Client: What surface does this minibinder cover? The target is an FtsK gamma domain-containing protein from Flavobacterium.

Target sequence: MKIKEIVVNATLETTIGTVNNEDLINLILSLKGKDSIRGSRLQVEFKKGYHWAFKVLDCLERNSIISAPDKYGDRKILVDDAFFDYDFLIIPVLN

Starting binder: MIEEKIEKLRDFLKEIGLPAEPIQSHMQDLKEYVEAVKAGESGAEELLEETLKLIQNDVDTSDDISPEDKKELRRLIREIQ

The predicted pose of the binder on its target:
Amino acid sequence: MKIKEIVVNATLETTIGTVNNEDLINLILSLKGKDSIRGSRLQVEFKKGYHWAFKVLDCLERNSIISAPDKYGDRKILVDDAFFDYDFLIIPVLN
Amino acid sequence: MIEEKIEKLRDFLKEIGLPAEPIQSHMQDLKEYVEAVKAGESGAEELLEETLKLIQNDVDTSDDISPEDKKELRRLIREIQ
Repeated sequence: MKIKEIVVNATLETTIGTVNNEDLINLILSLKGKDSIRGSRLQVEFKKGYHWAFKVLDCLERNSIISAPDKYGDRKILVDDAFFDYDFLIIPVLN
Repeated sequence: MIEEKIEKLRDFLKEIGLPAEPIQSHMQDLKEYVEAVKAGESGAEELLEETLKLIQNDVDTSDDISPEDKKELRRLIREIQ
């Protein structure tokens, strides 16, 4: 059994809207097979504003799943295909 | 022509204080969808319109942006449409 902890700021849900654990895990799984992501595409897919989208991207970056943005706003996916075979556990932390 | 209007939109979004990464993300989408429209790709015009609507919603929902700036944004978006 392979478990991967995803650490999230506990105030993410209360500051910019609701990001439940299932939606975050599904978003992470949706990265399989892609080379990069862009925040505006998340906004379209989830029908959310930029505050939400870019807080989610920051969470993924802090967990080393994606890179910092390039000059176009594109972020490279840093994990290999084996990463997506983990069972993800969302760990909320304060700060 | 449309590229110039998109550049005016980018400059305005920077001027009214949107963070750089959201601006870069939206502008890259707009550029890609404009090229798709020129190539005659099915659905490209709808994606362009959705991107413009998203930008408008980002600004319209901000409490930090004046009504005058929101009005000017709507004008700039209409010029692209």

Consultant: It covers a patch of helices and loops. On the target, Arg38, Ser40 and Arg41 lie near loop residue Tyr72, with Gln43, Val44, Tyr50 and Phe54 extending the surface. The binder meets it mainly with its second and third helices. All structures and outcomes here are computed predictions about the interface, not measurements. Each trial is compared with the parent sequence, the best design so far.

Client: What happens with S25F and E32R?

Consultant: The modelled interaction gets much weaker, and no reliable bound arrangement emerges. In the binder's second helix, Ser25 hydrogen-bonds to target Ser40, while Glu32 forms salt bridges with target Arg38 and Arg41. Crowding by phenylalanine or repulsion between arginines could be responsible.

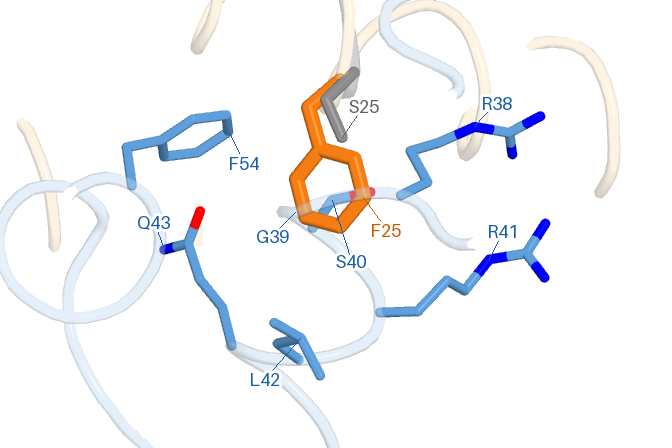
S25F overlaid on the parent pose near target Arg38 and Ser40, with the old side chain gray, the new orange and target residues blue. Throughout, dashed lines are the polar contacts of just the one model drawn; the text goes by what most predictions agree on, which may be fewer bonds.

Client: And Q28E with D29Q, in the same helix?

Consultant: Computed binding goes down sharply, leaving the binder's placement uncertain. Its Gln28 normally rests against target Arg38 and Tyr72, and its Asp29 pairs with target Arg38 and Arg41. Shifting the negative charge along by one residue may misalign it with those arginines.

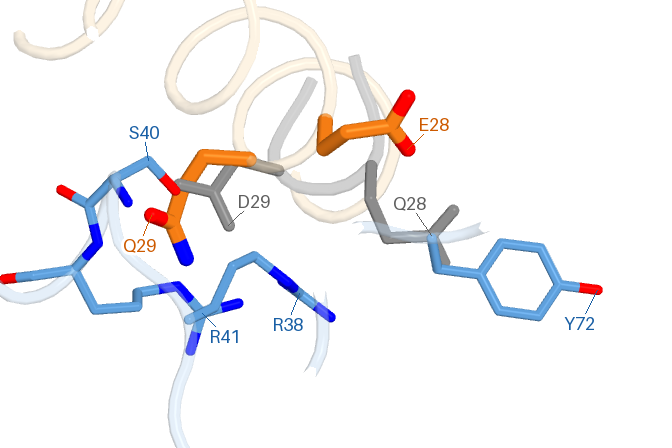
Q28E and D29Q overlaid on the parent pose near target Arg38, Arg41 and Tyr72.

Client: What about L18F and Q24A?

Consultant: The pair is predicted to be advantageous and enters the parent sequence. In a binder loop, Phe18 reaches target Tyr50, where leucine had no lasting contact. Binder Ala24 settles against target Tyr72, which glutamine only grazed. Both may improve nonpolar packing, but their contributions cannot be separated.

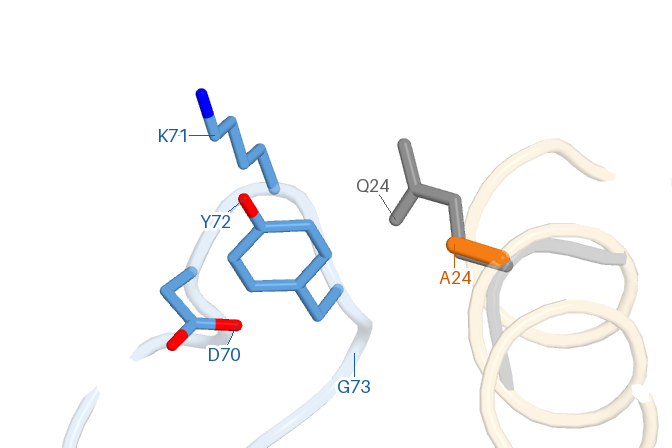
Q24A beside target Lys71, Tyr72 and Gly73.

Client: How does S25L fare?

Consultant: It is predicted to be highly damaging, with no dependable docking. Binder Ser25 now hydrogen-bonds to the backbone of target Gly39 as well as Ser40. Leucine's side chain cannot do that, so it probably leaves polar groups without partners.

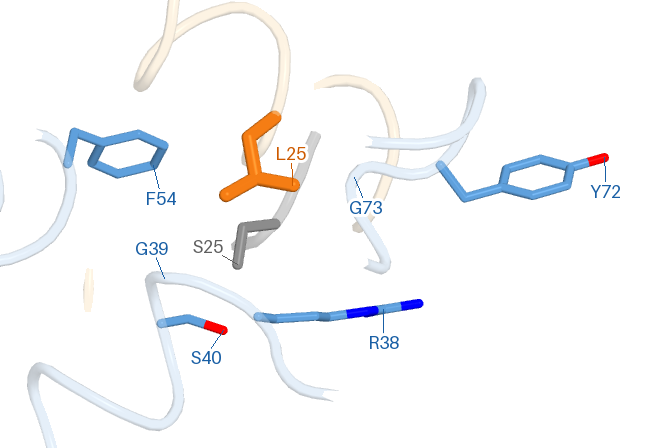
S25L near target Gly39, Ser40 and Phe54.

Client: And S25N?

Consultant: The modelled interaction gets stronger, so this edit is kept. Binder Asn25 hydrogen-bonds to the target backbone at Gly39 and Ser40, and also at Tyr72 and Gly73. Its longer amide side chain apparently bridges both stretches. Elsewhere, target Arg41 trades its salt bridge with binder Glu32 for one with binder Glu50.

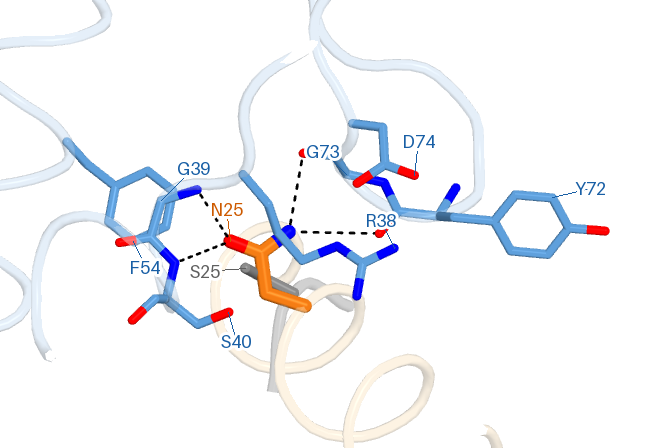
S25N among target Gly39, Ser40, Tyr72 and Gly73.

Client: Suppose we combine D29I, Y33W, E50S and D58I?

Consultant: Computed binding goes down steeply, and the complex is unresolved. In the parent sequence, Asp29, Tyr33 and Glu50 all engage target Arg41, while Asp58 hydrogen-bonds to target Gln43. Removing so much polar pairing is a likely cause.

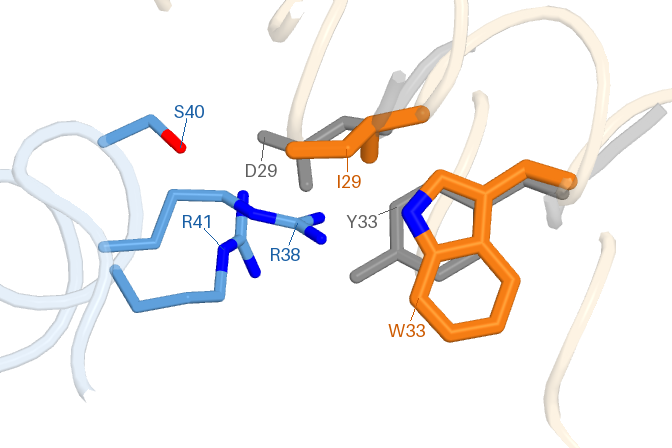
D29I and Y33W overlaid on the parent pose near target Arg38, Ser40 and Arg41.

Client: What do E50D and D58E do in the third helix?

Consultant: They make the modelled interaction weaker. Binder Asp50, shorter than glutamate, loses target Arg41 and Val44, although binder Glu32 regains that arginine. Binder Glu58 still meets target Gln43 and Tyr50, but binder Leu54 leaves target Ser40. Lost packing may matter more than charge here.

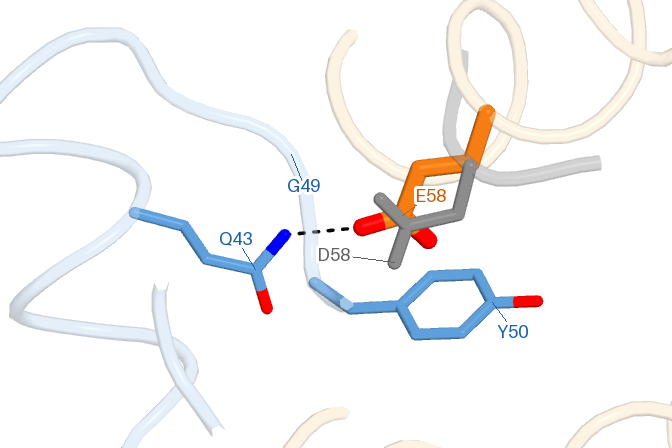
D58E beside target Gln43 and Tyr50.

Client: And Q28V with L54I?

Consultant: Together they are predicted to be damaging. Binder Val28 retains target Arg38 and Tyr72. Binder Ile54 keeps target Gln43 but exchanges Ser40 for Val44. The contacts offer no clear explanation, though both new side chains branch near the backbone, which suits helices less well.

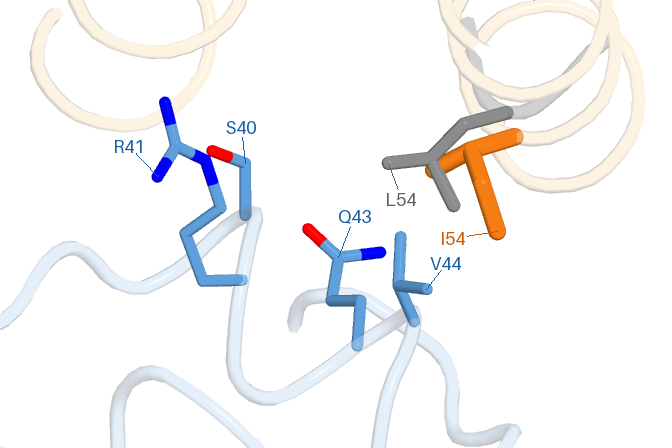
L54I near target Ser40, Gln43 and Val44.

Client: What about T61S?

Consultant: It is predicted to be tolerated, with essentially no change, and the parent sequence stays. Neither threonine nor serine at this third-helix position makes persistent contact with the target.

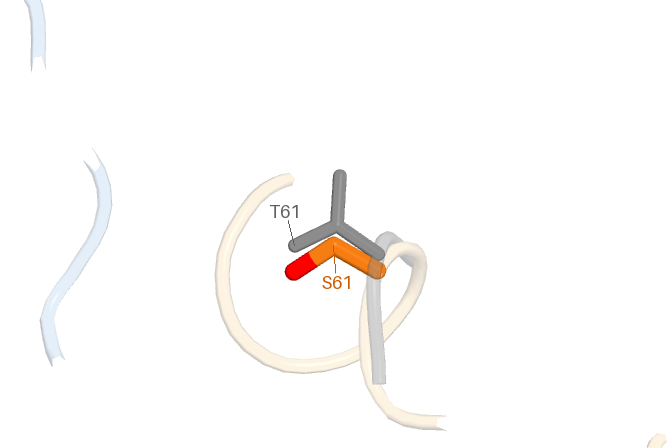
T61S, with no target residue close enough to be drawn.

Client: How about Q28F, D29E, E32D and E50M?

Consultant: Computed binding goes down a long way. Binder Phe28 keeps its packing partners and Met50 still touches target Val44. However, binder positions 29, 33 and 50 all lose target Arg41, and binder Asp32 no longer reaches target Arg38. Acidic residues seem to need the right length as well as the right charge.

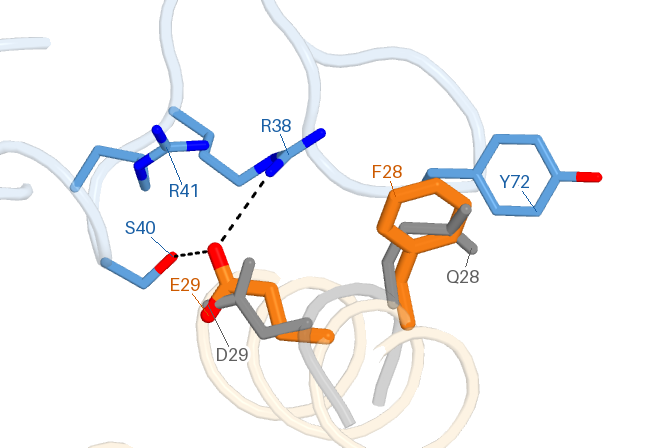
D29E and Q28F near target Arg38, Arg41 and Tyr72.

Client: And D29T alone?

Consultant: The modelled interaction gets far weaker, without a credible bound position. Threonine can hydrogen-bond, but lacks the charge that binder Asp29 offers target Arg38 and Arg41. This single edit suggests that those salt bridges anchor the helix.

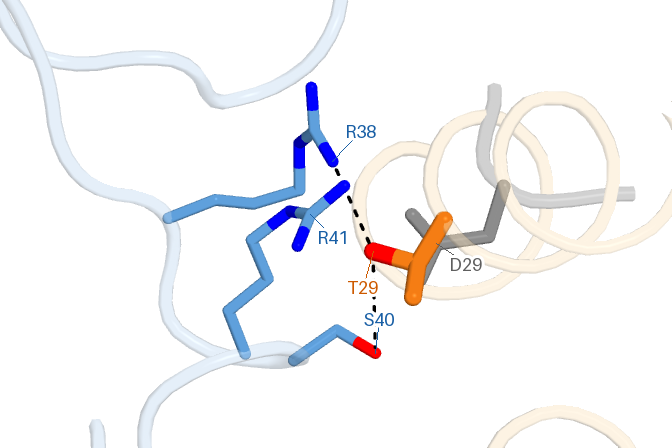
D29T beside target Arg38, Ser40 and Arg41.

Client: What follows from F18R, E21D, E50D and L54E?

Consultant: The set is predicted to be severely damaging, and the docking becomes uncertain. Charges replace binder Phe18 and Leu54, which lay against target Tyr50 and Gln43 respectively. Binder Glu21, which touched target Phe54 and Pro69 and paired with Arg75, is shortened, as is binder Glu50. Any of these could contribute.

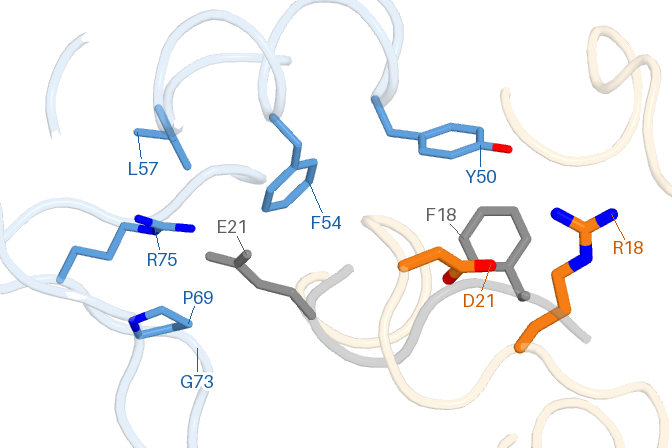
E21D and F18R overlaid on the parent pose near target Tyr50, Phe54 and Arg75.

Client: And N25P with D58Y?

Consultant: Computed binding goes down drastically, with no convincing complex. Proline lacks binder Asn25's hydrogen-bonding amide and may distort the helix. Tyrosine is also much bulkier than binder Asp58, and may fit poorly beside target Gln43.

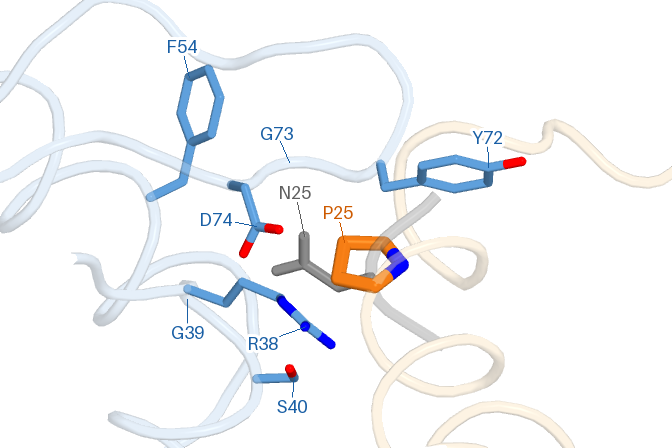
N25P near target Gly39, Ser40, Tyr72 and Gly73.

Client: What about F18Y, E21M, T51F and D58F?

Consultant: The modelled interaction gets much weaker, and the binder cannot be placed reliably. Methionine cannot reproduce binder Glu21's salt bridge to target Arg75, nor phenylalanine binder Asp58's hydrogen bond to target Gln43. Added bulk at binder positions 18 and 51, near target Tyr50 and Arg41, might contribute too.

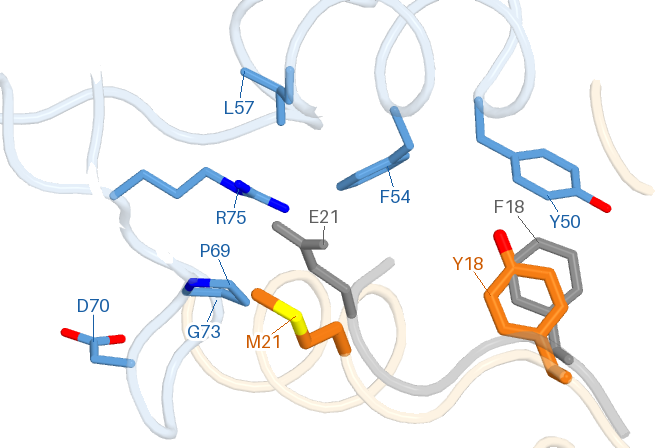
E21M and F18Y overlaid on the parent pose near target Tyr50, Pro69 and Arg75.

Client: How do E50Q, T51S, T61S and L73V fare?

Consultant: Computed binding goes up, and all four join the parent sequence. Binder Gln50 still touches target Val44 but gives up the salt bridge to target Arg41, which binder Glu32 recovers. Binder Ser51, Ser61 and Val73 make no lasting target contacts. Glu32 may be the better partner for that arginine, but no edit can be singled out for credit.

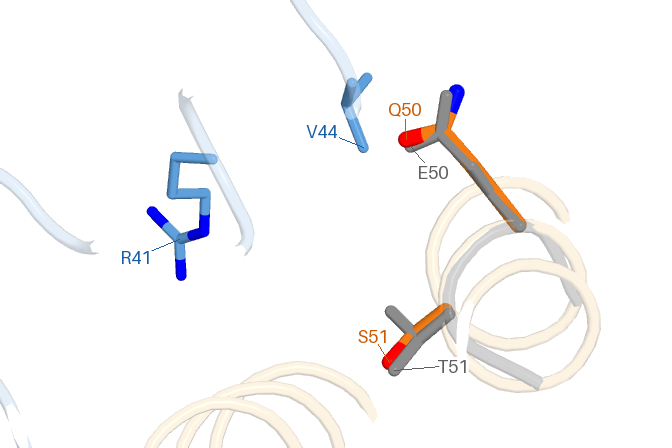
E50Q and T51S near target Arg41 and Val44.

Client: And F18Y, N25S, Y33S and D58E?

Consultant: This combination is predicted to be very damaging. Binder Tyr18 and Glu58 preserve their predecessors' contacts. But binder Ser25 loses the bonds to target Tyr72 and Gly73, and binder Ser33 falls short of target Arg41. The first loss fits the earlier preference for asparagine.

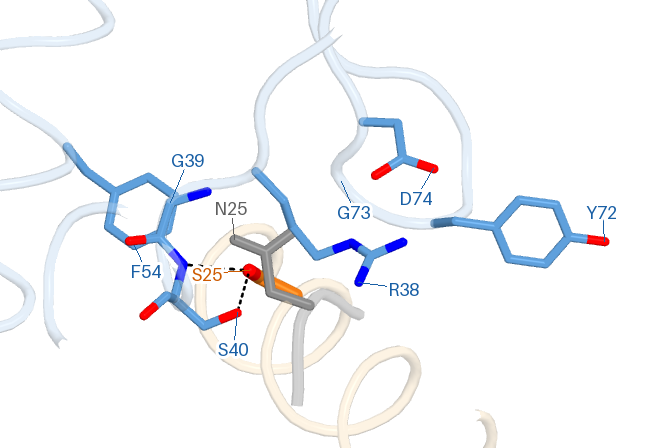
N25S among target Gly39, Ser40, Tyr72 and Gly73.

Client: What about Y33W, L54Q, D58F and S62W?

Consultant: The modelled interaction gets substantially weaker. Binder Trp33 and Phe58 touch target Arg41 and Tyr50, but the hydrogen bonds to target Arg41 and Gln43 are gone. Binder Gln54 replaces leucine's packing with a bond to target Ser40's backbone, and binder Trp62 finds no steady partner. Aromatic bulk seems a poor substitute for those polar contacts.

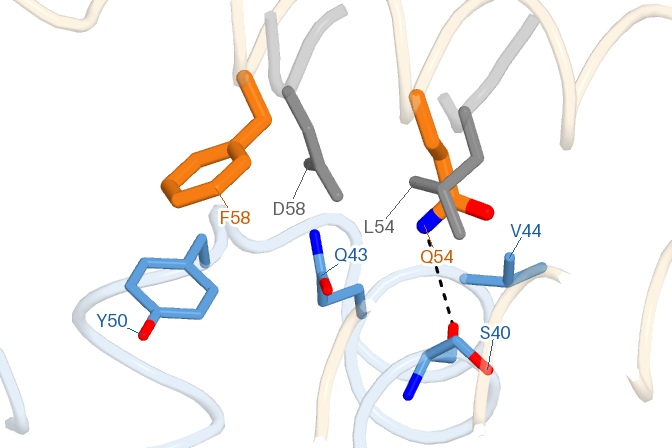
L54Q and D58F near target Ser40, Gln43 and Tyr50.

Client: Which design is best overall?

Consultant: The one carrying L18F, Q24A, S25N, E50Q, T51S, T61S and L73V. Its computed binding is far above the starting design's, and its interface is confidently predicted.

Final binder: MIEEKIEKLRDFLKEIGFPAEPIANHMQDLKEYVEAVKAGESGAEELLEQSLKLIQNDVDSSDDISPEDKKEVRRLIREIQ

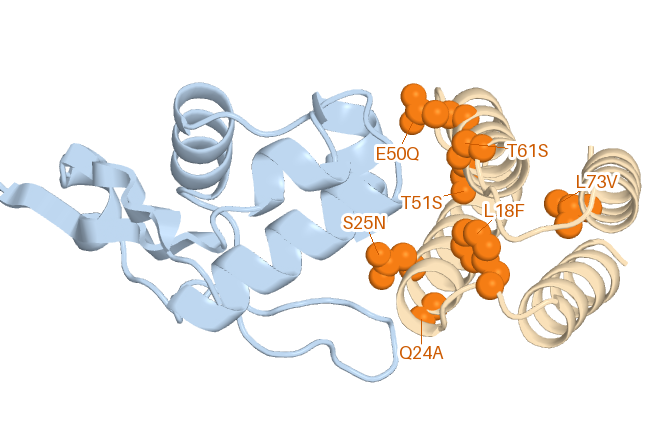
The final complex, with the target pale blue, the binder pale orange and side chains that differ from the start as orange spheres.

Client: So what does this target want from a binder?

Consultant: The predictions favor a polar center with packing around it. The clearest evidence is for binder Asn25, whose amide bridges the target backbone, and binder Asp29, whose charge meets target Arg38 and Arg41. Binder Glu32 and Tyr33 support that pairing, while binder Glu21 and Asp58 engage target Arg75 and Gln43.

From combined edits, and so less certainly, they favor an aromatic ring at binder position 18 against target Tyr50 and a small residue at 24 against target Tyr72. They also favor binder Gln28 against target Arg38 and Tyr72, Gln50 beside target Val44, and Leu54 against target Ser40 and Gln43. They argue against nonpolar residues at binder position 25, losing the charge at 29, shortening the glutamates at 21 and 32, and trading hydrogen bonds for bulk at 33 and 58.